Mutational analysis of a minibinder against a Cuniculiplasma PRC-barrel protein

The target was a PRC-barrel domain-containing protein from Cuniculiplasma.

Target sequence: MNYIAMTLKRLKKVSGKSIATSDGRIVGRIVDFITDEGTGSIMEILAVPAPGKIENLKKDMDGRYIIPYSIVRPGQDFLVVDAEKLRRLK

Starting binder sequence: SELEKLKELLSLAREYFEELKKVILPGSGEKSKKRQKEIKEKIKKLVEEVEKGKVPKEDEKEKRKILKIVKGILKTADELIKLFQ

Modelled complex:
């Protein structure tokens, strides 16, 4: 593996994974997960916001989006927030 | 006692998940990979011991609860590993 390829691999690992809406808007970069103590399941994802506003998402004290895991699905390069479910959040 | 083993297992599973987060999220280091592997092997052995062991009837509900949480954490960890590969 050449030096450039190894450097890119390290940058991807340190940068973490992005989260975006299904309608193409970038939500932010994932920095933490909140789990349910009784089941061990993921309840919320914490993400540092990208520029722009994403509707119906609450922020924690540090300004990170609190994203319900129930509206998120896996994508190939990033996690995807279902835009329809996002619009319906209360 | 078996209940103490169950509590140790739950503690190890939670530590494993925290180390996994350090591996897959921004700012994590390679040091957590070694610790993560060590904890996973310890959990695997302890789950086998606990599932073979007997608890008093009054502790059977707590055993089932703890094992459910531990297995849930391990399942969640495997899902995150796949998502962040």
């Amino acid at each position: 593996m050449n030096y450039i390829a190894m450097t890119l691999k390290r940058l991807k690992k340190v940068s973490g994974k992005s989260i975006a809406t299904s309608d193409g808007r970038i939500v932010g970069r994932i920095v933490d997960f909140i789990t349910d103590e009784g089941t061990g399941s993921i309840m919320e994802i914490l993400a540092v916001p990208a520029p722009g506003k994403i509707e119906n998402l609450k922020k924690d004290m540090d300004g990170r989006y609190i994203i319900p895991y129930s509206i998120v699905r896996p994508g190939q390069d990033f996690l995807v927030v279902d835009a329809e479910k996002l619009r319906r959040l209360k | 006692s078996e209940l103490e083993k169950l509590k140790e297992l739950l503690s190890l599973a939670r530590e494993y998940f925290e180390e996994l987060k350090k591996v897959i999220l921004p700012g994590s280091g390679e040091k957590s990979k070694k610790r993560q592997k060590e904890i996973k092997e310890k959990i695997k052995k302890l789950v086998e011991e606990v599932e073979k062991g007997k608890v008093p009837k009054e502790d059977e509900k707590e055993k089932r609860k703890i094992l459910k949480i531990v297995k849930g954490i391990l399942k969640t960890a495997d899902e995150l590993i796949k998502l962040f590969q």

All structures and binding changes described here were predicted computationally, and none was observed in an experiment.

1. Ile24 to Tyr, placed in helix 1 of the starting binder, seemed inconsequential for predicted binding. Isoleucine had packed against target Phe33, whereas tyrosine only grazed target Gly16, and binder Leu80 lost its contact with target Ile42. These losses carried no evident cost, and the starting design remained the baseline.

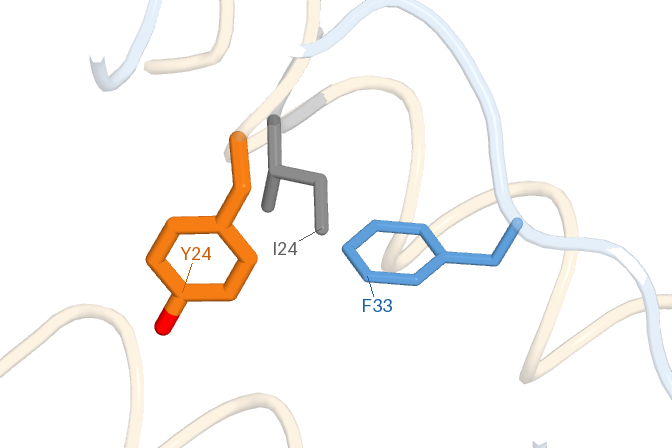
Ile24 to Tyr near target Phe33, with the old side chain in gray, the new one in orange and target residues in blue. In every panel, a dashed line is a polar contact in that particular model; the text follows the consensus of the predictions, so the two can differ.

2. With Arg14 to Tyr and Gly27 to Ala installed, the binder was predicted to be inferior. Arg14, in helix 1, had lightly touched target Glu37, while Gly27, in a loop, had no steady target contact. The variant could not be placed reliably. Either the lost positive charge near Glu37 or a stiffer loop may have been responsible.

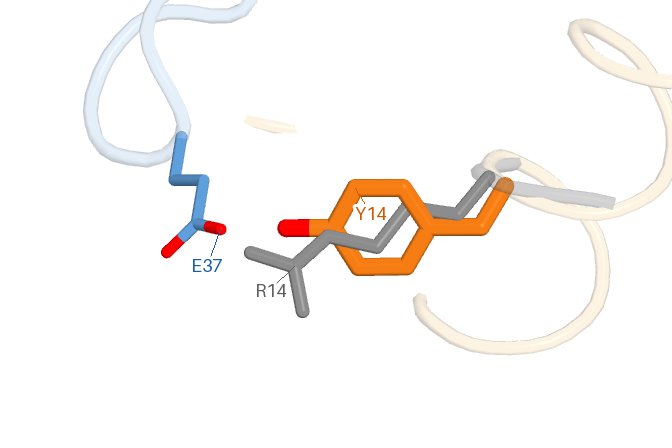
Arg14 to Tyr beside target Glu37.

3. Modelling indicated that Leu83 to Lys with Phe84 to Glu weakened the interface. At the end of helix 3, Leu83 had packed against target Pro74 and Leu79, and Phe84 against target Lys17, Ile30 and Phe33. No dependable binding orientation emerged, plausibly because charged groups are costly to bury against a largely nonpolar surface.

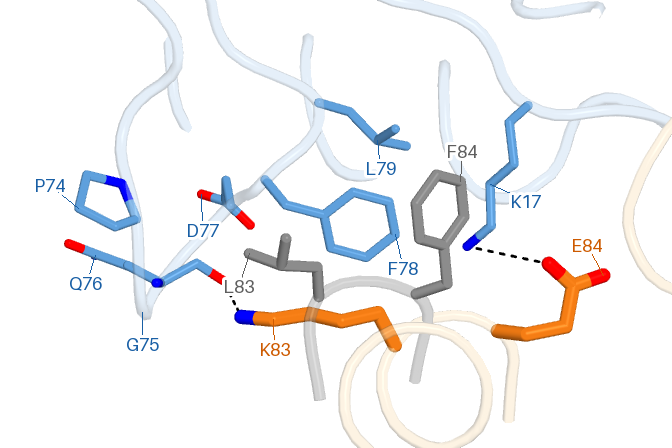
Leu83 to Lys and Phe84 to Glu, with target residues including Lys17, Pro74 and Leu79.

4. Phe17 to Leu, in helix 1, favored predicted binding. Both side chains packed against Thr35 on a target strand, but in the variant binder Lys21 gained a hydrogen bond to the backbone of target Phe33. The smaller leucine may have let the helix settle better against the strand. This variant became the baseline.

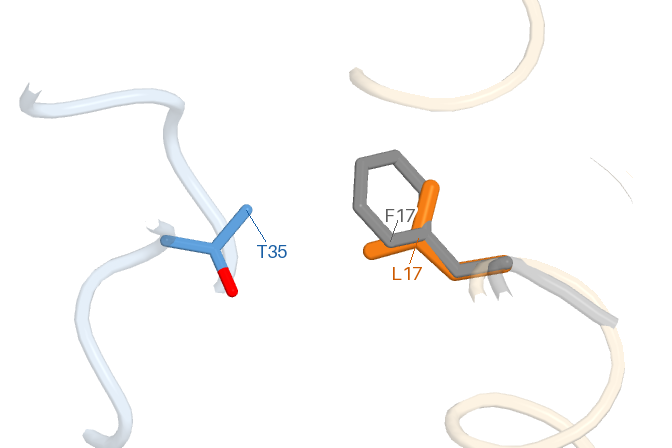
Phe17 to Leu beside target Thr35.

5. Against the new baseline, the Ile24 to Tyr variant lost on predicted affinity. Neither residue contacted the target steadily in this background, so the contacts did not explain why a previously neutral mutation now carried a cost. Ile24 was retained.

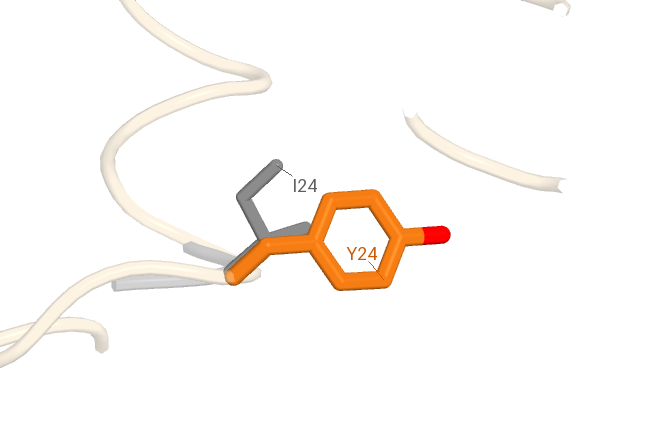
Ile24 to Tyr, with no target residue close enough to be drawn.

6. For Glu79 to Trp, in helix 3, the prediction was much worse binding. The glutamate had hydrogen-bonded to and packed against Tyr69 in a target loop. Tryptophan is bulkier and cannot accept a hydrogen bond as a carboxylate does, and either difference might explain why the variant had no well-defined position on the target.

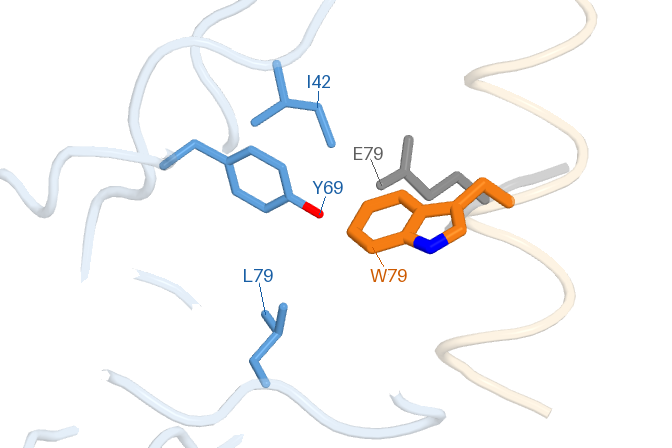
Glu79 to Trp, with target Ile42, Tyr69 and Leu79.

7. Lys31 to Glu and Glu41 to Ala, introduced together into the baseline, appeared to make no difference to predicted binding. Both positions lay in helix 2 and had no steady target contact before or after mutation, which probably explained the tolerance of these charge changes. Neither was carried forward.

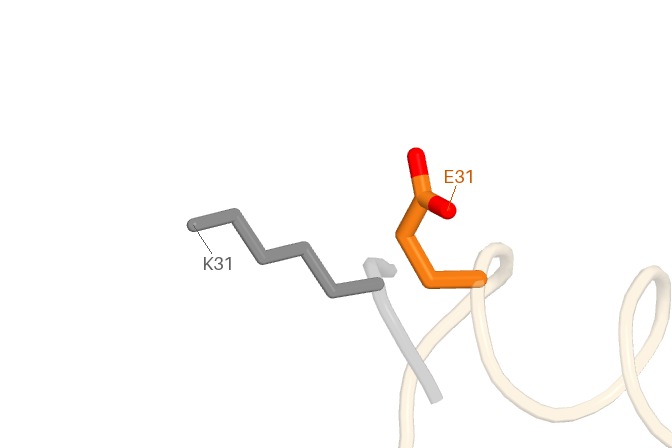
Lys31 to Glu, with no target residue within drawing range.

8. Once Lys21 to Glu and Leu83 to Phe were installed, the binder was expected to be far inferior, and its placement became uncertain. Lys21 had formed a salt bridge with target Asp32, besides packing on Phe33 and bonding to its backbone. Glutamate would be expected to repel Asp32, while phenylalanine might crowd the site of binder Leu83 beside target Pro74 and Leu79. The two effects could not be separated.

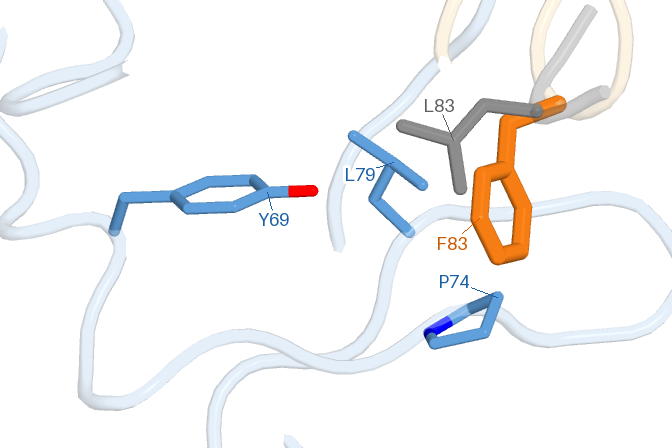
Leu83 to Phe, superimposed on the baseline pose, with target Tyr69, Pro74 and Leu79.

9. According to the model, Lys33 to Leu with Leu80 to Trp weakened the interface. Binder Lys33, in helix 2, had no steady target contact, whereas Leu80, in helix 3, had packed against target Phe33 and Ile42. The variant lacked a trustworthy pose. An oversized indole ring was the likelier cause, although it was not tested alone.

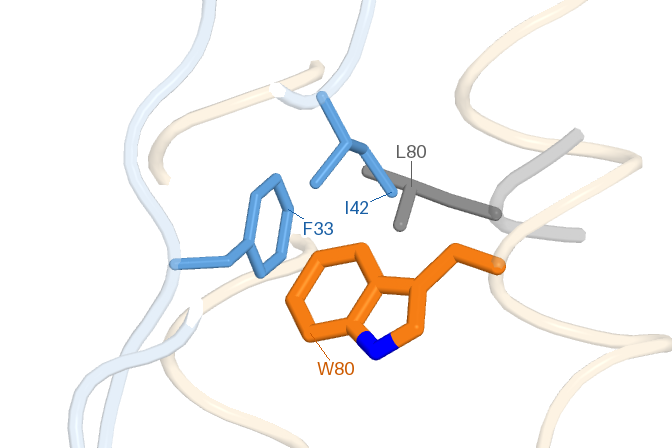
Leu80 to Trp beside target Phe33 and Ile42.

10. Leu17 to Val and Phe84 to Asp, both within the binding region, together disfavored predicted binding, leaving no reliable complex. Leu17 had packed against target Thr35, and Phe84 against target Lys17 and Phe33. Valine is shorter and less suited to helices, while aspartate replaced a broad aromatic surface with a small charged group, so either could have contributed.

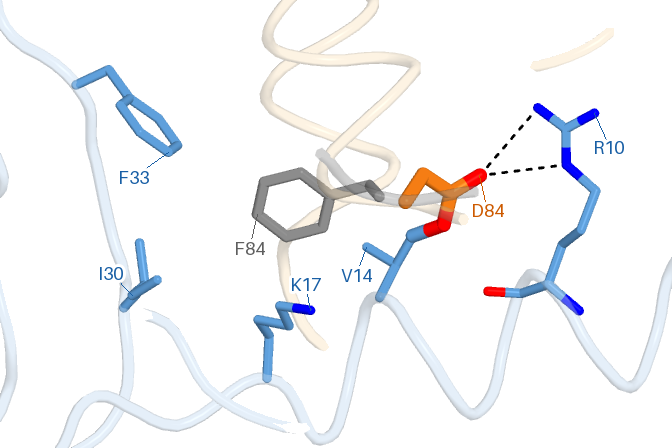
Phe84 to Asp, with target residues including Lys17, Ile30 and Phe33.

11. Relative to the baseline, the variant combining Leu17 to Ala with Leu80 to Asn lost heavily on predicted affinity. The leucines had covered target Thr35 from helix 1 and target Phe33 and Ile42 from helix 3. Removing nonpolar bulk from both helices at once probably explained why the binder could no longer be positioned with confidence.

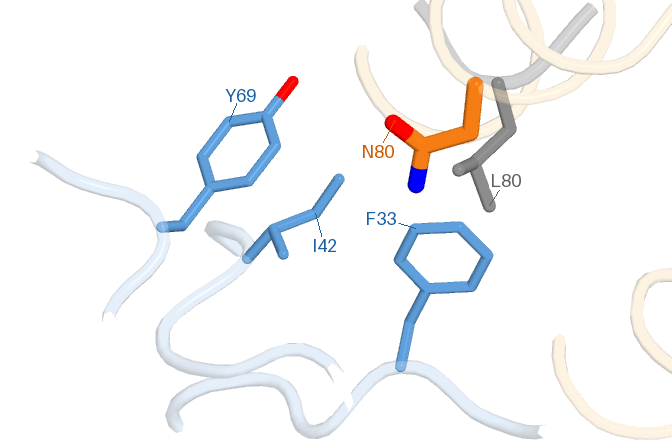
Leu80 to Asn, superimposed on the baseline pose, with target Phe33, Ile42 and Tyr69.

12. For Leu25 to Ile, in helix 1, the predicted verdict was no real difference. Leucine had packed against Ile30, Val31 and Phe33 on a target strand, and isoleucine shifted to Val31, Asp32 and Phe33. This surface apparently accepted either aliphatic shape, and Leu25 was kept.

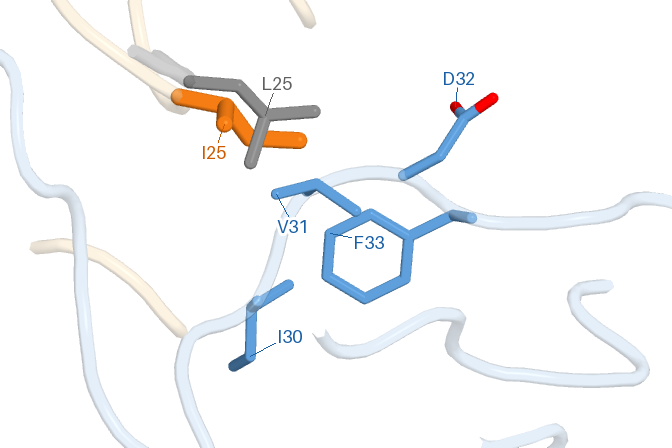
Leu25 to Ile along target Ile30, Val31, Asp32 and Phe33.

13. Ile69 to Val and Thr76 to Ser, placed together in helix 3 of the baseline, seemed favorable to predicted binding. Valine kept the packing against target Gly38. Serine preserved the hydrogen bond to the backbone of target Gly40 and the packing on Ile42, and added a bond to the Ile42 backbone. Smaller side chains may have let the helix approach this target loop more closely, though neither mutation could be credited alone. Both entered the baseline.

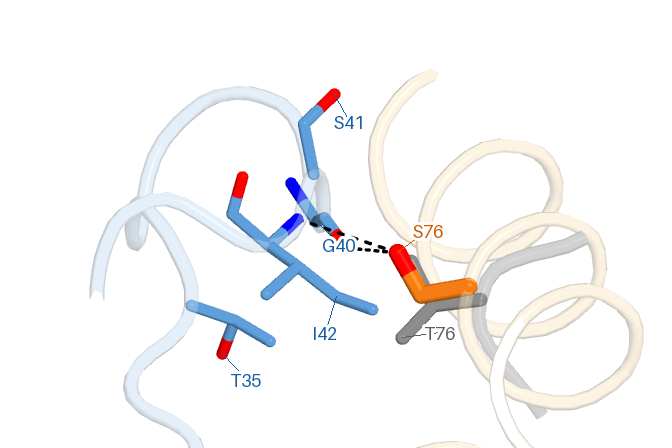
Thr76 to Ser, with target Thr35, Gly40, Ser41 and Ile42.

14. With Tyr16 to Leu and Pro26 to Glu installed in helix 1, the binder was predicted to be far superior. Position 16 had no steady target contact in either form, and Glu26 gave up the packing of proline against target Ser15 and Gly16. Elsewhere, binder Arg14 gained a hydrogen bond to the backbone of target Glu37, and Leu25 gained packing on target Lys17. However, binder Glu18 came close to the like-charged target Asp32, and Leu83 lost its backbone hydrogen bond to target Lys17. These mixed changes did not readily account for so large a gain, which may have reflected a reseating of the helix. Both mutations were carried into the baseline.

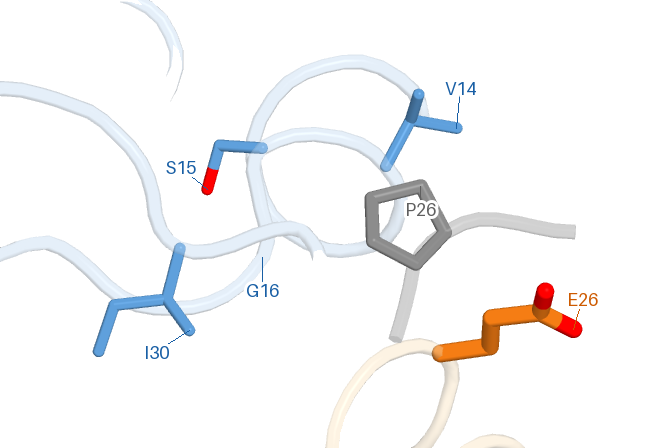
Pro26 to Glu, with target Val14, Ser15, Gly16 and Ile30.

15. The model indicated that Leu80 to Asn, now tested alone, greatly weakened the interface. Leucine had packed against target Phe33 and Ile42, and the shorter, polar asparagine yielded no credible pose. Together with the paired mutation to tryptophan, this suggested that the site needed a nonpolar side chain of moderate size.

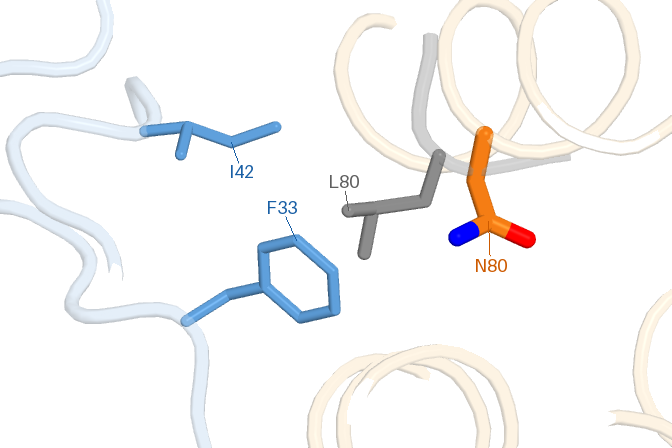
Leu80 to Asn, superimposed on the baseline pose, with target Phe33 and Ile42.

16. Ser76 to Pro, within the binding face of helix 3, strongly disfavored predicted binding, and the binder's orientation became uncertain. Serine had hydrogen-bonded to the backbone of target Gly40 and packed on Ile42. Proline lacks the hydroxyl shared by serine and threonine and tends to kink helices, so it may have compromised both the bond and its supporting structure.

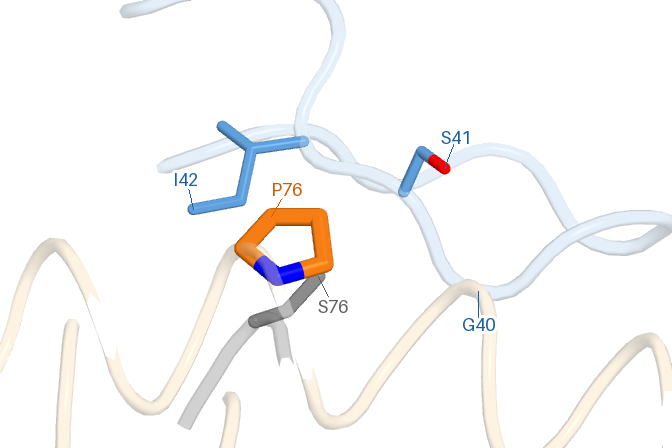
Ser76 to Pro, superimposed on the baseline pose, with target Gly40, Ser41 and Ile42.

17. Against the baseline, the variant carrying Lys21 to Met and Leu83 to Ala lost substantially on computed affinity and gave no dependable complex. Lys21 had packed on target Phe33 and bonded to its backbone. Leu83 had packed against target Tyr69, Pro74 and Leu79, with a main-chain hydrogen bond to Gly75. Methionine lacks the lysine amino group and alanine offers little packing surface, so either loss could have mattered.

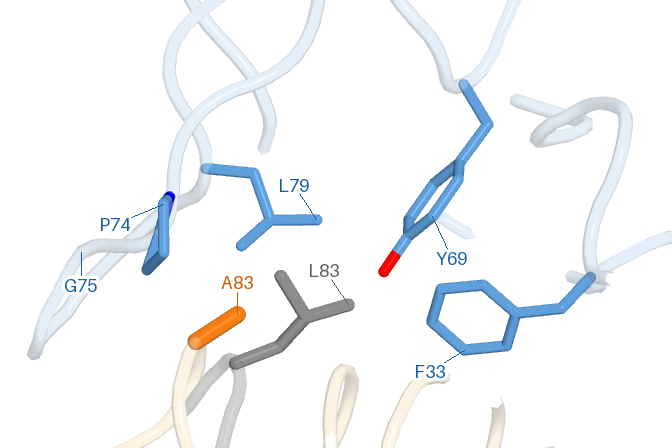
Leu83 to Ala, superimposed on the baseline pose, with target residues including Tyr69, Pro74 and Leu79.

18. For Gly72 to Ala, in helix 3, the model's call was much worse binding. Both residues only brushed target Thr39 and Gly40, but the variant lost the main-chain hydrogen bond between binder Leu83 and target Gly75. The added methyl group may have pushed the helix away from the target loop and displaced its far end. Gly72 was retained.

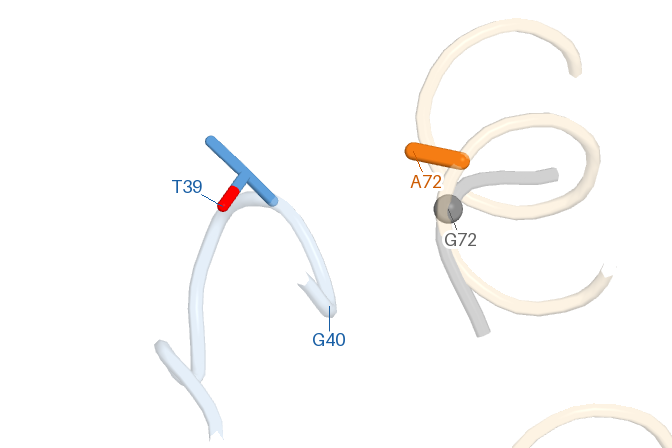
Gly72 to Ala beside target Thr39 and Gly40.

The best design overall was variant 14, which combined Tyr16 to Leu, Phe17 to Leu, Pro26 to Glu, Ile69 to Val and Thr76 to Ser. It had a confidently modelled interface and was predicted to bind far better than the starting design.

Final binder sequence: SELEKLKELLSLARELLEELKKVILEGSGEKSKKRQKEIKEKIKKLVEEVEKGKVPKEDEKEKRKILKVVKGILKSADELIKLFQ

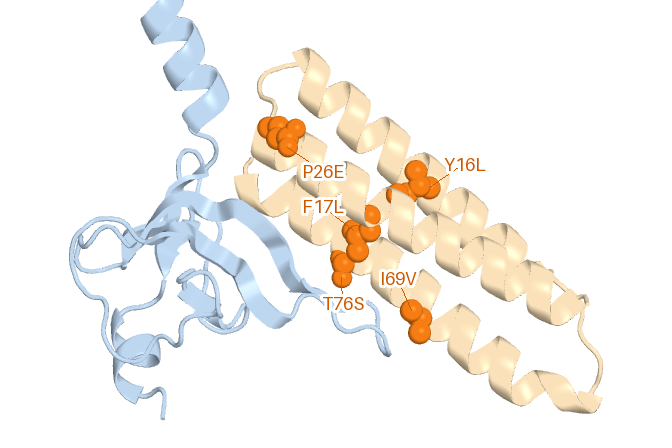
The final complex, with the target in pale blue, the binder in pale orange and side chains that differ from the start as orange spheres.

Overall, the predictions favored a binder whose first and third helices covered the nonpolar surface around target Phe33. This called for leucine or isoleucine at binder position 25, leucine at 80 and 83, and phenylalanine at 84, with leucine preferred to phenylalanine at 17, against target Thr35. Polar anchors came from binder Lys21 at the target Phe33 backbone, Glu79 at target Tyr69 and, in the final model, Arg14 at the target Glu37 backbone. Along the target segment from Gly38 to Ile42, small binder residues were favored: glycine at 72, and valine at 69 together with a hydrogen-bonding serine at 76. Leu16 and Glu26 were strongly favored as a pair, although neither contacted the target steadily.

The predictions argued against asparagine at binder position 80, tryptophan at 79, proline at 76 and even alanine at 72. Replacing Lys21, introducing charge at 83 or 84, enlarging 80, resizing 83 and shrinking 17 below leucine were also disfavored, but less certainly, because these changes were tested only in pairs.